# Designing a nanobody against a phage major capsid protein

Our target is a phage major capsid protein from Lachnospiraceae.

Target sequence: MSTVLELMEKRKKAWETAKAFLDSRRGSDGLISAEDNATYERMEADVVALGKEIERLQRQAAIDAELTKATSEPIKDKPGMKPGDNAHVW

Starting nanobody, numbered sequentially along the chain: EVKLVESGGGLVQPGGSLRLSCAASGSISDFYFIGWYRQTPGKQRDLVADISFAGSLDYGDSVKGRFTISRDNTKNTVYLQMNSLKPEDTAVYYCYGLNFKAPDYWGQGTQVTVSS

In silico complex, binder last:
Amino acid sequence: MSTVLELMEKRKKAWETAKAFLDSRRGSDGLISAEDNATYERMEADVVALGKEIERLQRQAAIDAELTKATSEPIKDKPGMKPGDNAHVW
Amino acid sequence: EVKLVESGGGLVQPGGSLRLSCAASGSISDFYFIGWYRQTPGKQRDLVADISFAGSLDYGDSVKGRFTISRDNTKNTVYLQMNSLKPEDTAVYYCYGLNFKAPDYWGQGTQVTVSS
């Protein structure tokens, strides 16, 4: 949980930096150099990689929760339950 | 204000090892990229290795497999472990950092000499 939060914060900061870098390196013609573009692409790759790790950790947590989830007492062993029991008004 | 200070350079025989250190006066977490470039007289500075804020690594082709960059945030230091050194590795090695807000920061350089 805290590791996922830390990665989310890192990813947000990496993306904000990539955008700021791109804006700061645009010339008067609106273009950036090949060298600056390579730097930007590396920052973007960081954002993608962090996203993949976040998704993996979230998926692992969901699987762990399903496999260790304490089941509520099953009502399938209570022979008095009828369809529509929650139709009681008041 | 941020300064980058290199140490660990020196004279070593071919096949030997050195470990360079780069200490930041601020925090190394203030840099998006931090790492090492090297320069021989009359040539442009070449990337040796760097590590990004996200932990991604880049190495110059001529040092892959021989050099390893690492970061220790608790010591506020970046390290370059240089193994299997060759005469071609002789250069001034500069610590380099790209801040999140640009500008670039350069250390003063440390001489590495590989000679029999």

Every structure and outcome here reflects a computed picture of the interface, and none has been measured at the bench.

## K101->R

We begin with K101->R in the binder's CDR3, and predicted affinity is essentially unchanged. Neither lysine nor arginine makes a lasting contact with the target from this position. A salt bridge does appear between binder D104 and target R25, but with no clear benefit, so the starting design remains the current lead.

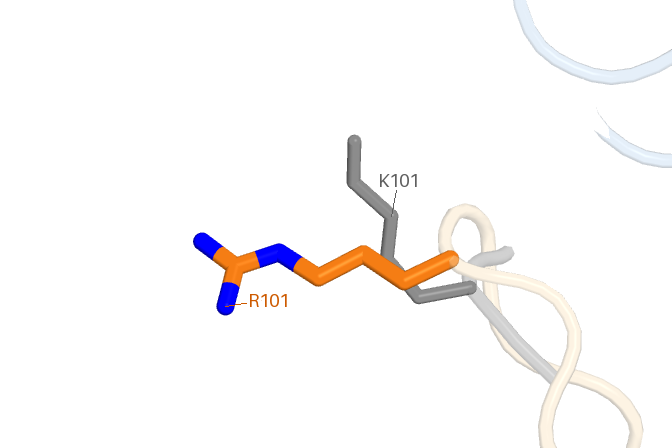
K101->R, with the old side chain in gray and the new one in orange; target residues, blue in close-ups, are too distant to appear here. Each close-up shows one of several predicted models, with close polar atoms joined by dashes; a bond that most other predictions lack is treated as absent in the text.

## Y32->V

Now take Y32->V in CDR1: this mutant scores far below the current lead. The tyrosine lies against target A14, T17 and M43 and forms a hydrogen bond with target D46. With valine, the nanobody can no longer be placed reliably on the target. A short, branched side chain probably cannot cover the same helical surface.

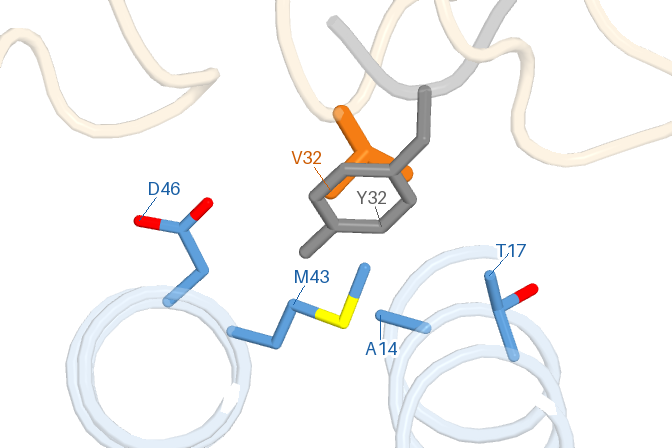
Y32->V beside target A14, T17, M43 and D46.

## Y32->F

With Y32->F, predicted affinity holds about level. Phenylalanine still covers target A14, T17 and M43, and rests against D46 without the hydrogen bond. Binder F53 also adjusts, leaving target K13 for A14, D46 and L50. Put the two mutations at position 32 together, and the ring seems to matter much more than the hydroxyl. With nothing gained, we keep tyrosine.

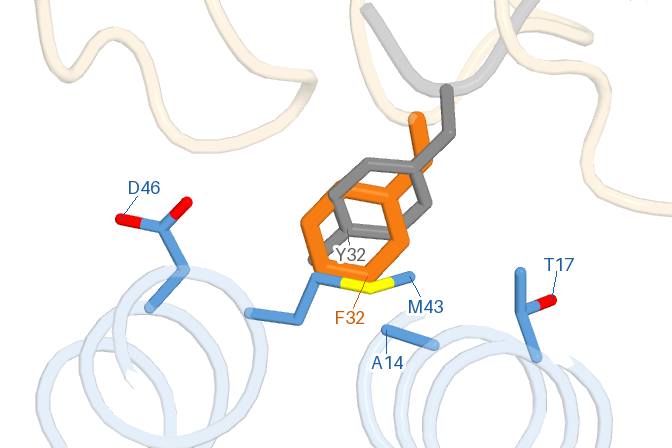
Y32->F with target A14, T17, M43 and D46.

## S56->M

In CDR2, S56->M gives lower predicted affinity. The small serine makes a hydrogen bond to target D46, while the methionine mutant has no well-defined binding position. Methionine lacks the hydroxyl, and its length may be awkward in this polar spot.

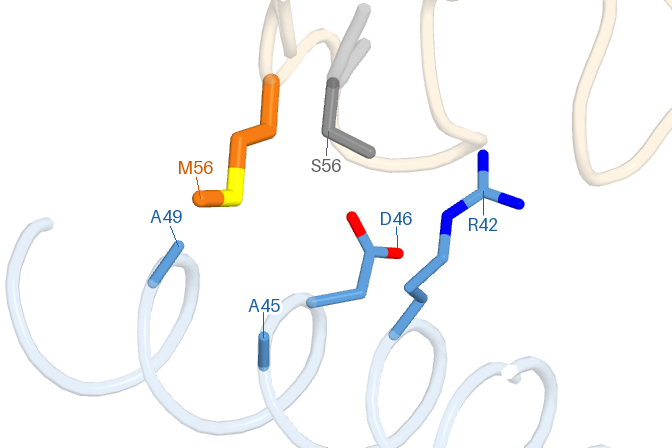
S56->M near target R42, A45, D46 and A49.

## S56->D

What about S56->D? It scores far below the current lead, and its placement is uncertain too. We have replaced a hydrogen-bond partner of target D46 with another negative charge, so repulsion is a reasonable explanation. Serine stays.

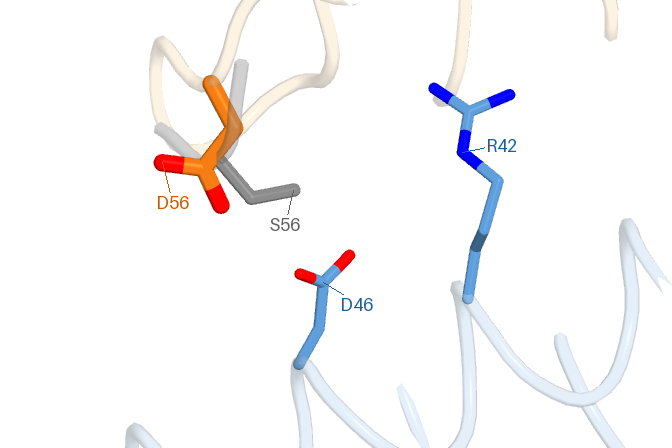
S56->D alongside target R42 and D46.

## F33->Y

Back in CDR1, F33->Y makes predicted affinity much lower. The phenylalanine sits against target R42 and M43, and adding just a hydroxyl leaves us without a convincing complex. Perhaps the tip of the ring has no room for it, or no polar partner. Notice that exchanging these two aromatics is harmless at neighboring position 32.

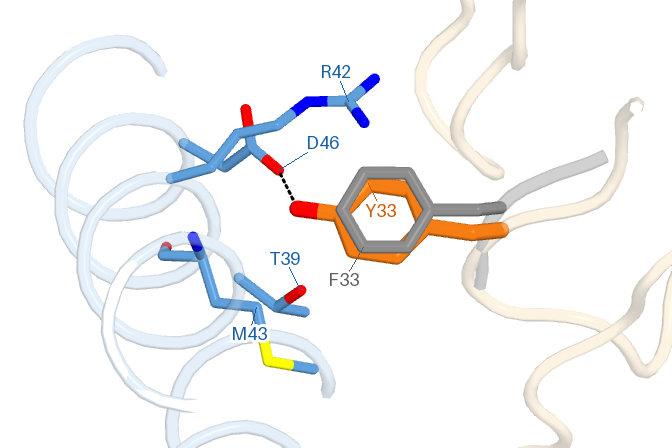
F33->Y among target T39, R42, M43 and D46.

## S52->P

The CDR2 mutant S52->P scores far below the current lead. Binder S52 also hydrogen-bonds to target D46, and with proline the prediction settles on no reliable arrangement. Proline cannot donate a hydrogen bond and it restricts the backbone; either effect could disturb this loop.

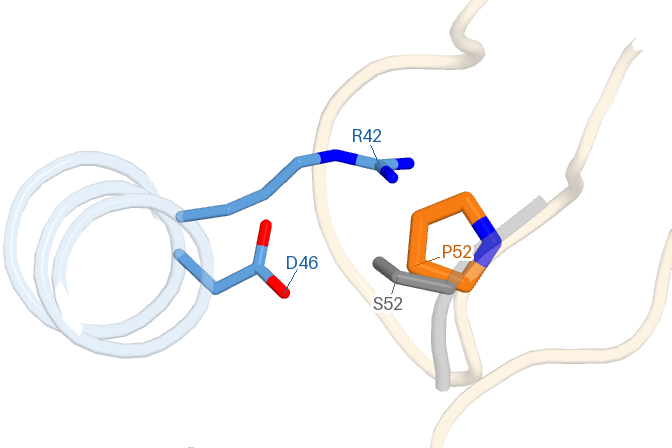
S52->P laid onto the earlier design's pose, with target R42 and D46.

## F33->L

For F33->L in CDR1, predicted affinity is much lower. Where phenylalanine meets target R42 and M43, we now have no trustworthy contacts to read. Leucine is hydrophobic but smaller and not flat, which suggests that hydrophobicity alone is not enough in this version of the binder.

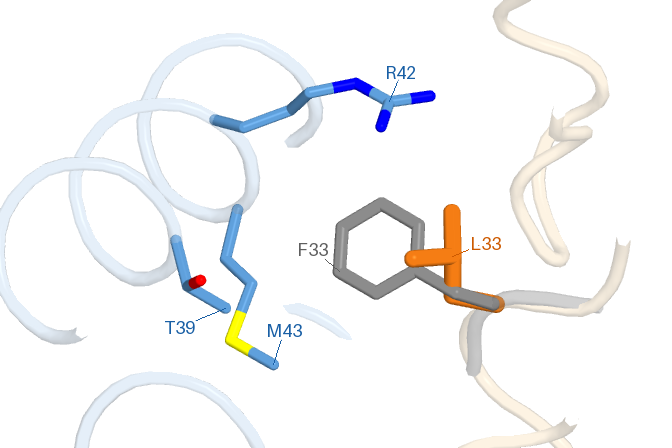
F33->L superimposed on the earlier design's pose, with target T39, R42 and M43.

## F53->Q

Next is F53->Q in CDR2, which lands far below the current lead. The ring leans on target K10 and K13, and the glutamine mutant cannot be positioned with confidence. Remember that lysine has a long hydrocarbon stem beneath its charge; those stems may suit an aromatic face better than a polar amide. We are still working from the starting design.

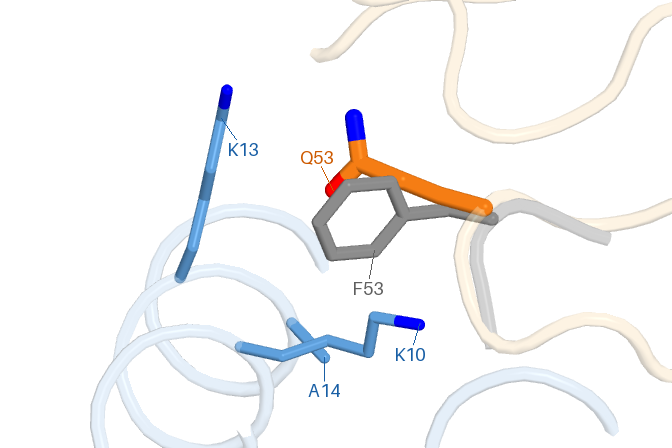
F53->Q next to target K10, K13 and A14.

## S52->N

With S52->N in CDR2, predicted affinity is higher. Asparagine keeps the hydrogen bond to target D46, and the nanobody shifts on the target. Binder Y32 gains a hydrogen bond to the backbone of target M43, while binder F53 leaves target K13 and meets A14 and D46. Binder A54 and S56 both lose their contacts with D46.

The longer side chain may reach the same partner from a position that suits the surrounding residues better. This mutant becomes the current lead, and we carry N52 forward.

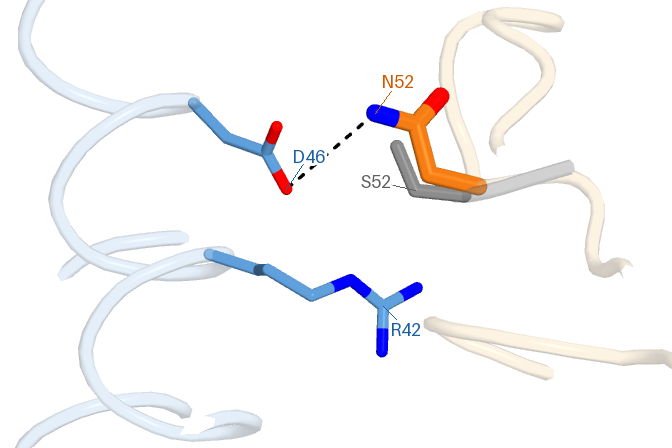
S52->N with target R42 and D46.

## F53->I

On this new background, F53->I scores far below the current lead. The CDR2 phenylalanine now lies against target A14, D46 and L50, whereas isoleucine yields no dependable complex. Both a polar and an aliphatic replacement fare badly here, so the ring's size and flatness are likely what count.

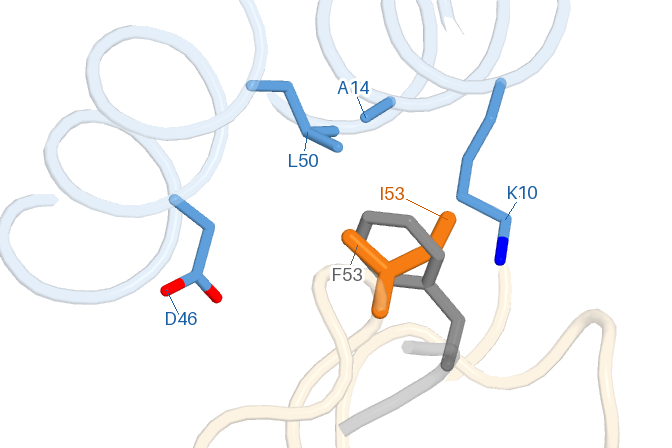
F53->I amid target K10, A14, D46 and L50.

## L98->H

Turning to CDR3, L98->H brings much lower predicted affinity. The leucine nestles against target F21 and M43, and with histidine the binding position becomes uncertain. Those partners are both hydrophobic, so they probably offer little to histidine's polar nitrogens. We keep leucine.

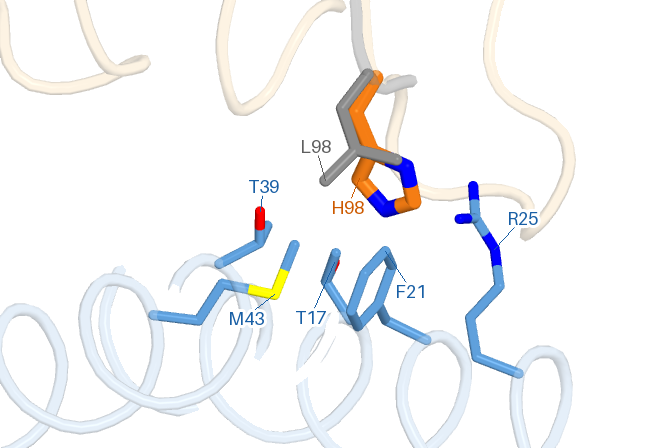
L98->H with target T17, F21, R25, T39 and M43.

## F100->A

Also in CDR3, F100->A scores below the current lead. Phenylalanine covers target K13 and T17, and its backbone hydrogen-bonds to T17. Alanine retains only the packing against T17, and binder Y32 loses its bond to the backbone of target M43. A methyl group seems to cover too little of this surface.

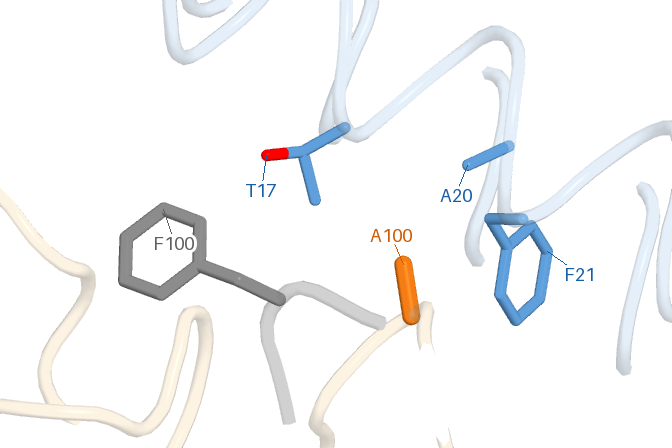
F100->A, with the old binder laid onto the new pose, near target T17, A20 and F21.

## F33->L with N52 present

Now we repeat F33->L with N52 in place, and it scores about level with the current lead. Phenylalanine contacts target T39, R42 and M43, while leucine only grazes R42. Binder S56 gains a backbone hydrogen bond to target R42, binder Y32 loses its bond to target M43, and binder F53 leaves target D46 and L50.

So a mutation that is very costly in the starting design is tolerated here, possibly because N52 allows a different fit. It brings no advantage, and F33 stays.

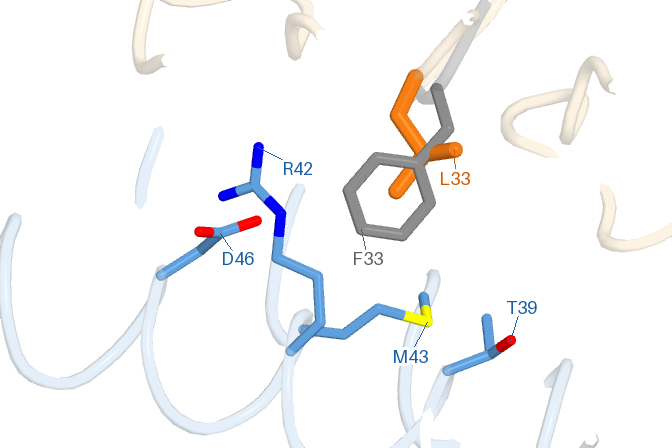
F33->L beside target T39, R42, M43 and D46.

## F100->Y

Predicted affinity is lower for the CDR3 mutation F100->Y. Tyrosine still lies on target K13 and T17, but the backbone hydrogen bond to T17 is gone, as it is with alanine. The hydroxyl may nudge the loop or be costly to take out of water, though the contacts do not settle that. We retain phenylalanine.

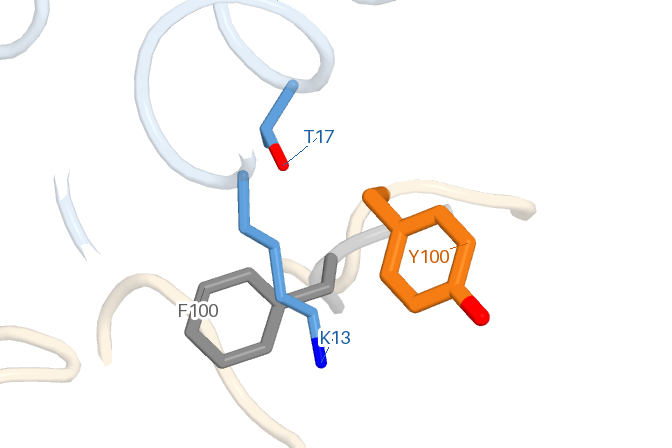
F100->Y with target K13 and T17.

## A54->V

In CDR2, A54->V scores above the current lead. Alanine has no consistent target contact at this stage, and valine just brushes target K10. Meanwhile binder Y32 loses its bond to the backbone of target M43, and binder F53 loses contact with target D46 and L50. A little more nonpolar surface near the lysine might help, but these contacts do not really explain the gain. The current lead now carries N52 and V54.

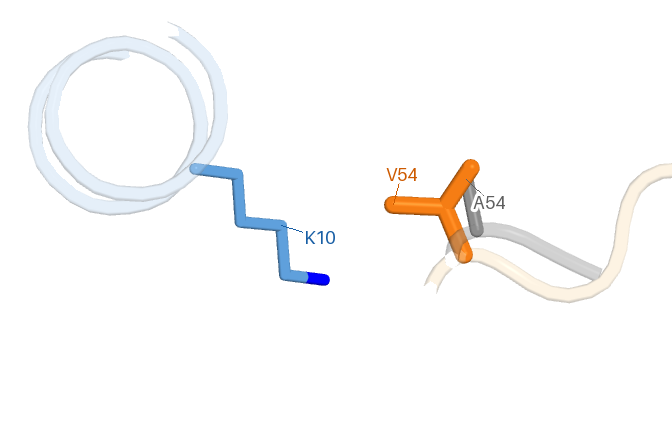
A54->V near target K10.

## D50->N

The CDR2 mutation D50->N sends predicted affinity much lower. Aspartate forms a salt bridge with target R42; asparagine finds no stable partner, and binder F100 also loses its packing against target T17. Because aspartate and asparagine are nearly the same size, the missing charge is the likely cause. D50 stays.

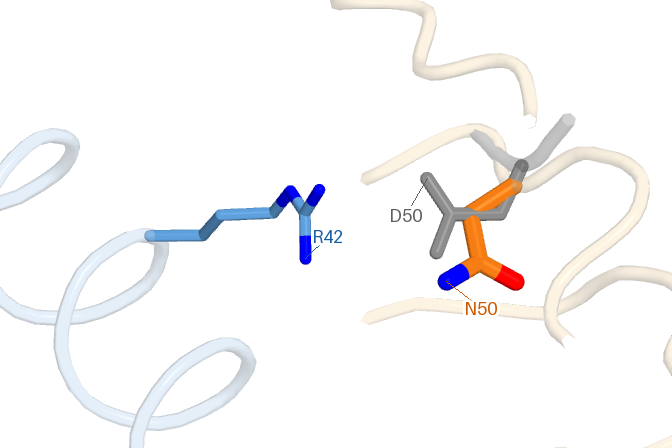
D50->N with target R42.

## D58->Y

With D58->Y, also in CDR2, predicted affinity is higher. This aspartate likewise forms a salt bridge with target R42, and tyrosine makes only a glancing contact there, so the contacts leave the improvement unexplained. One possibility is that binder D50 already satisfies the arginine, making another acid dispensable. We keep Y58.

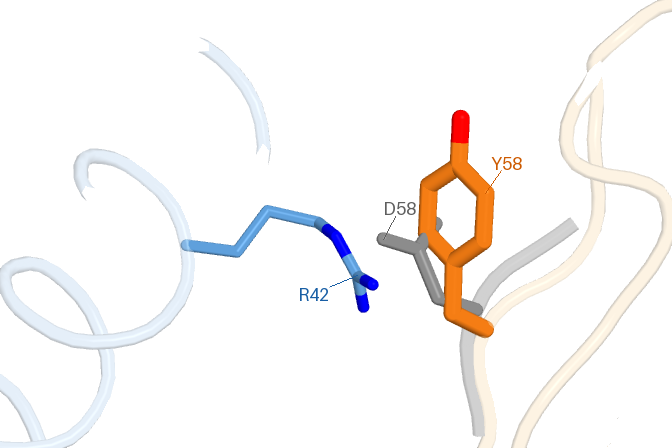
D58->Y alongside target R42.

## S52->N, A54->V and D58->Y together

The best design overall combines S52->N, A54->V and D58->Y. Its predicted affinity is far higher than that of the starting nanobody, and its interface is modelled with confidence.

Final sequence: EVKLVESGGGLVQPGGSLRLSCAASGSISDFYFIGWYRQTPGKQRDLVADINFVGSLYYGDSVKGRFTISRDNTKNTVYLQMNSLKPEDTAVYYCYGLNFKAPDYWGQGTQVTVSS

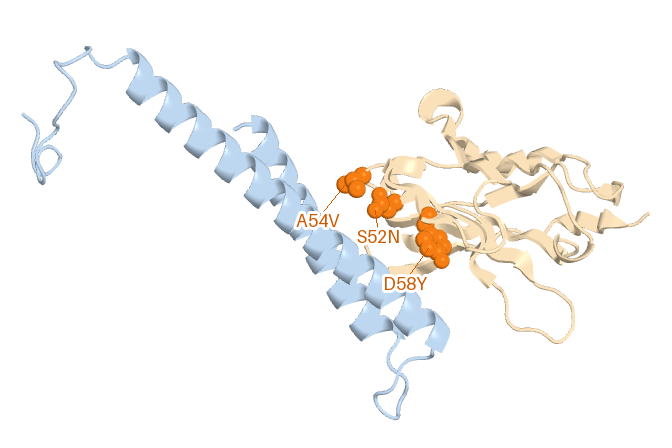
The whole final complex, with the target in pale blue, the binder in pale orange and the side chains changed by S52->N, A54->V and D58->Y as orange spheres.

So what does this target want from a binder? The predictions favor broad aromatic and hydrophobic coverage of its helices. Binder position 32 needs a ring, tyrosine or phenylalanine, over target A14, T17 and M43. Phenylalanine is favored at 33 against target T39, R42 and M43, at 53 against target K10 and A14, and at 100 against target K13 and T17. Binder L98 supplies a nonpolar partner for target F21 and M43.

Around that surface, they favor a negative charge at binder position 50 for target R42, and asparagine at 52 to hydrogen-bond with target D46. Valine at 54 and tyrosine at 58 are preferred for less clear reasons. The final model also places binder A102 against target A20 and F21, with salt bridges from binder D104 to target R25 and from the binder's framework R45 to target E35, although no mutant tests these positions.

The predictions argue against removing the rings at binder positions 32, 53 or 100, adding a hydroxyl at 33 or 100, putting histidine at 98, or neutralizing D50. In the starting design they also disfavor proline at 52 and methionine or aspartate at 56. Leucine at 33 is tolerated only with N52 present, so judge each mutation in the design that will carry it.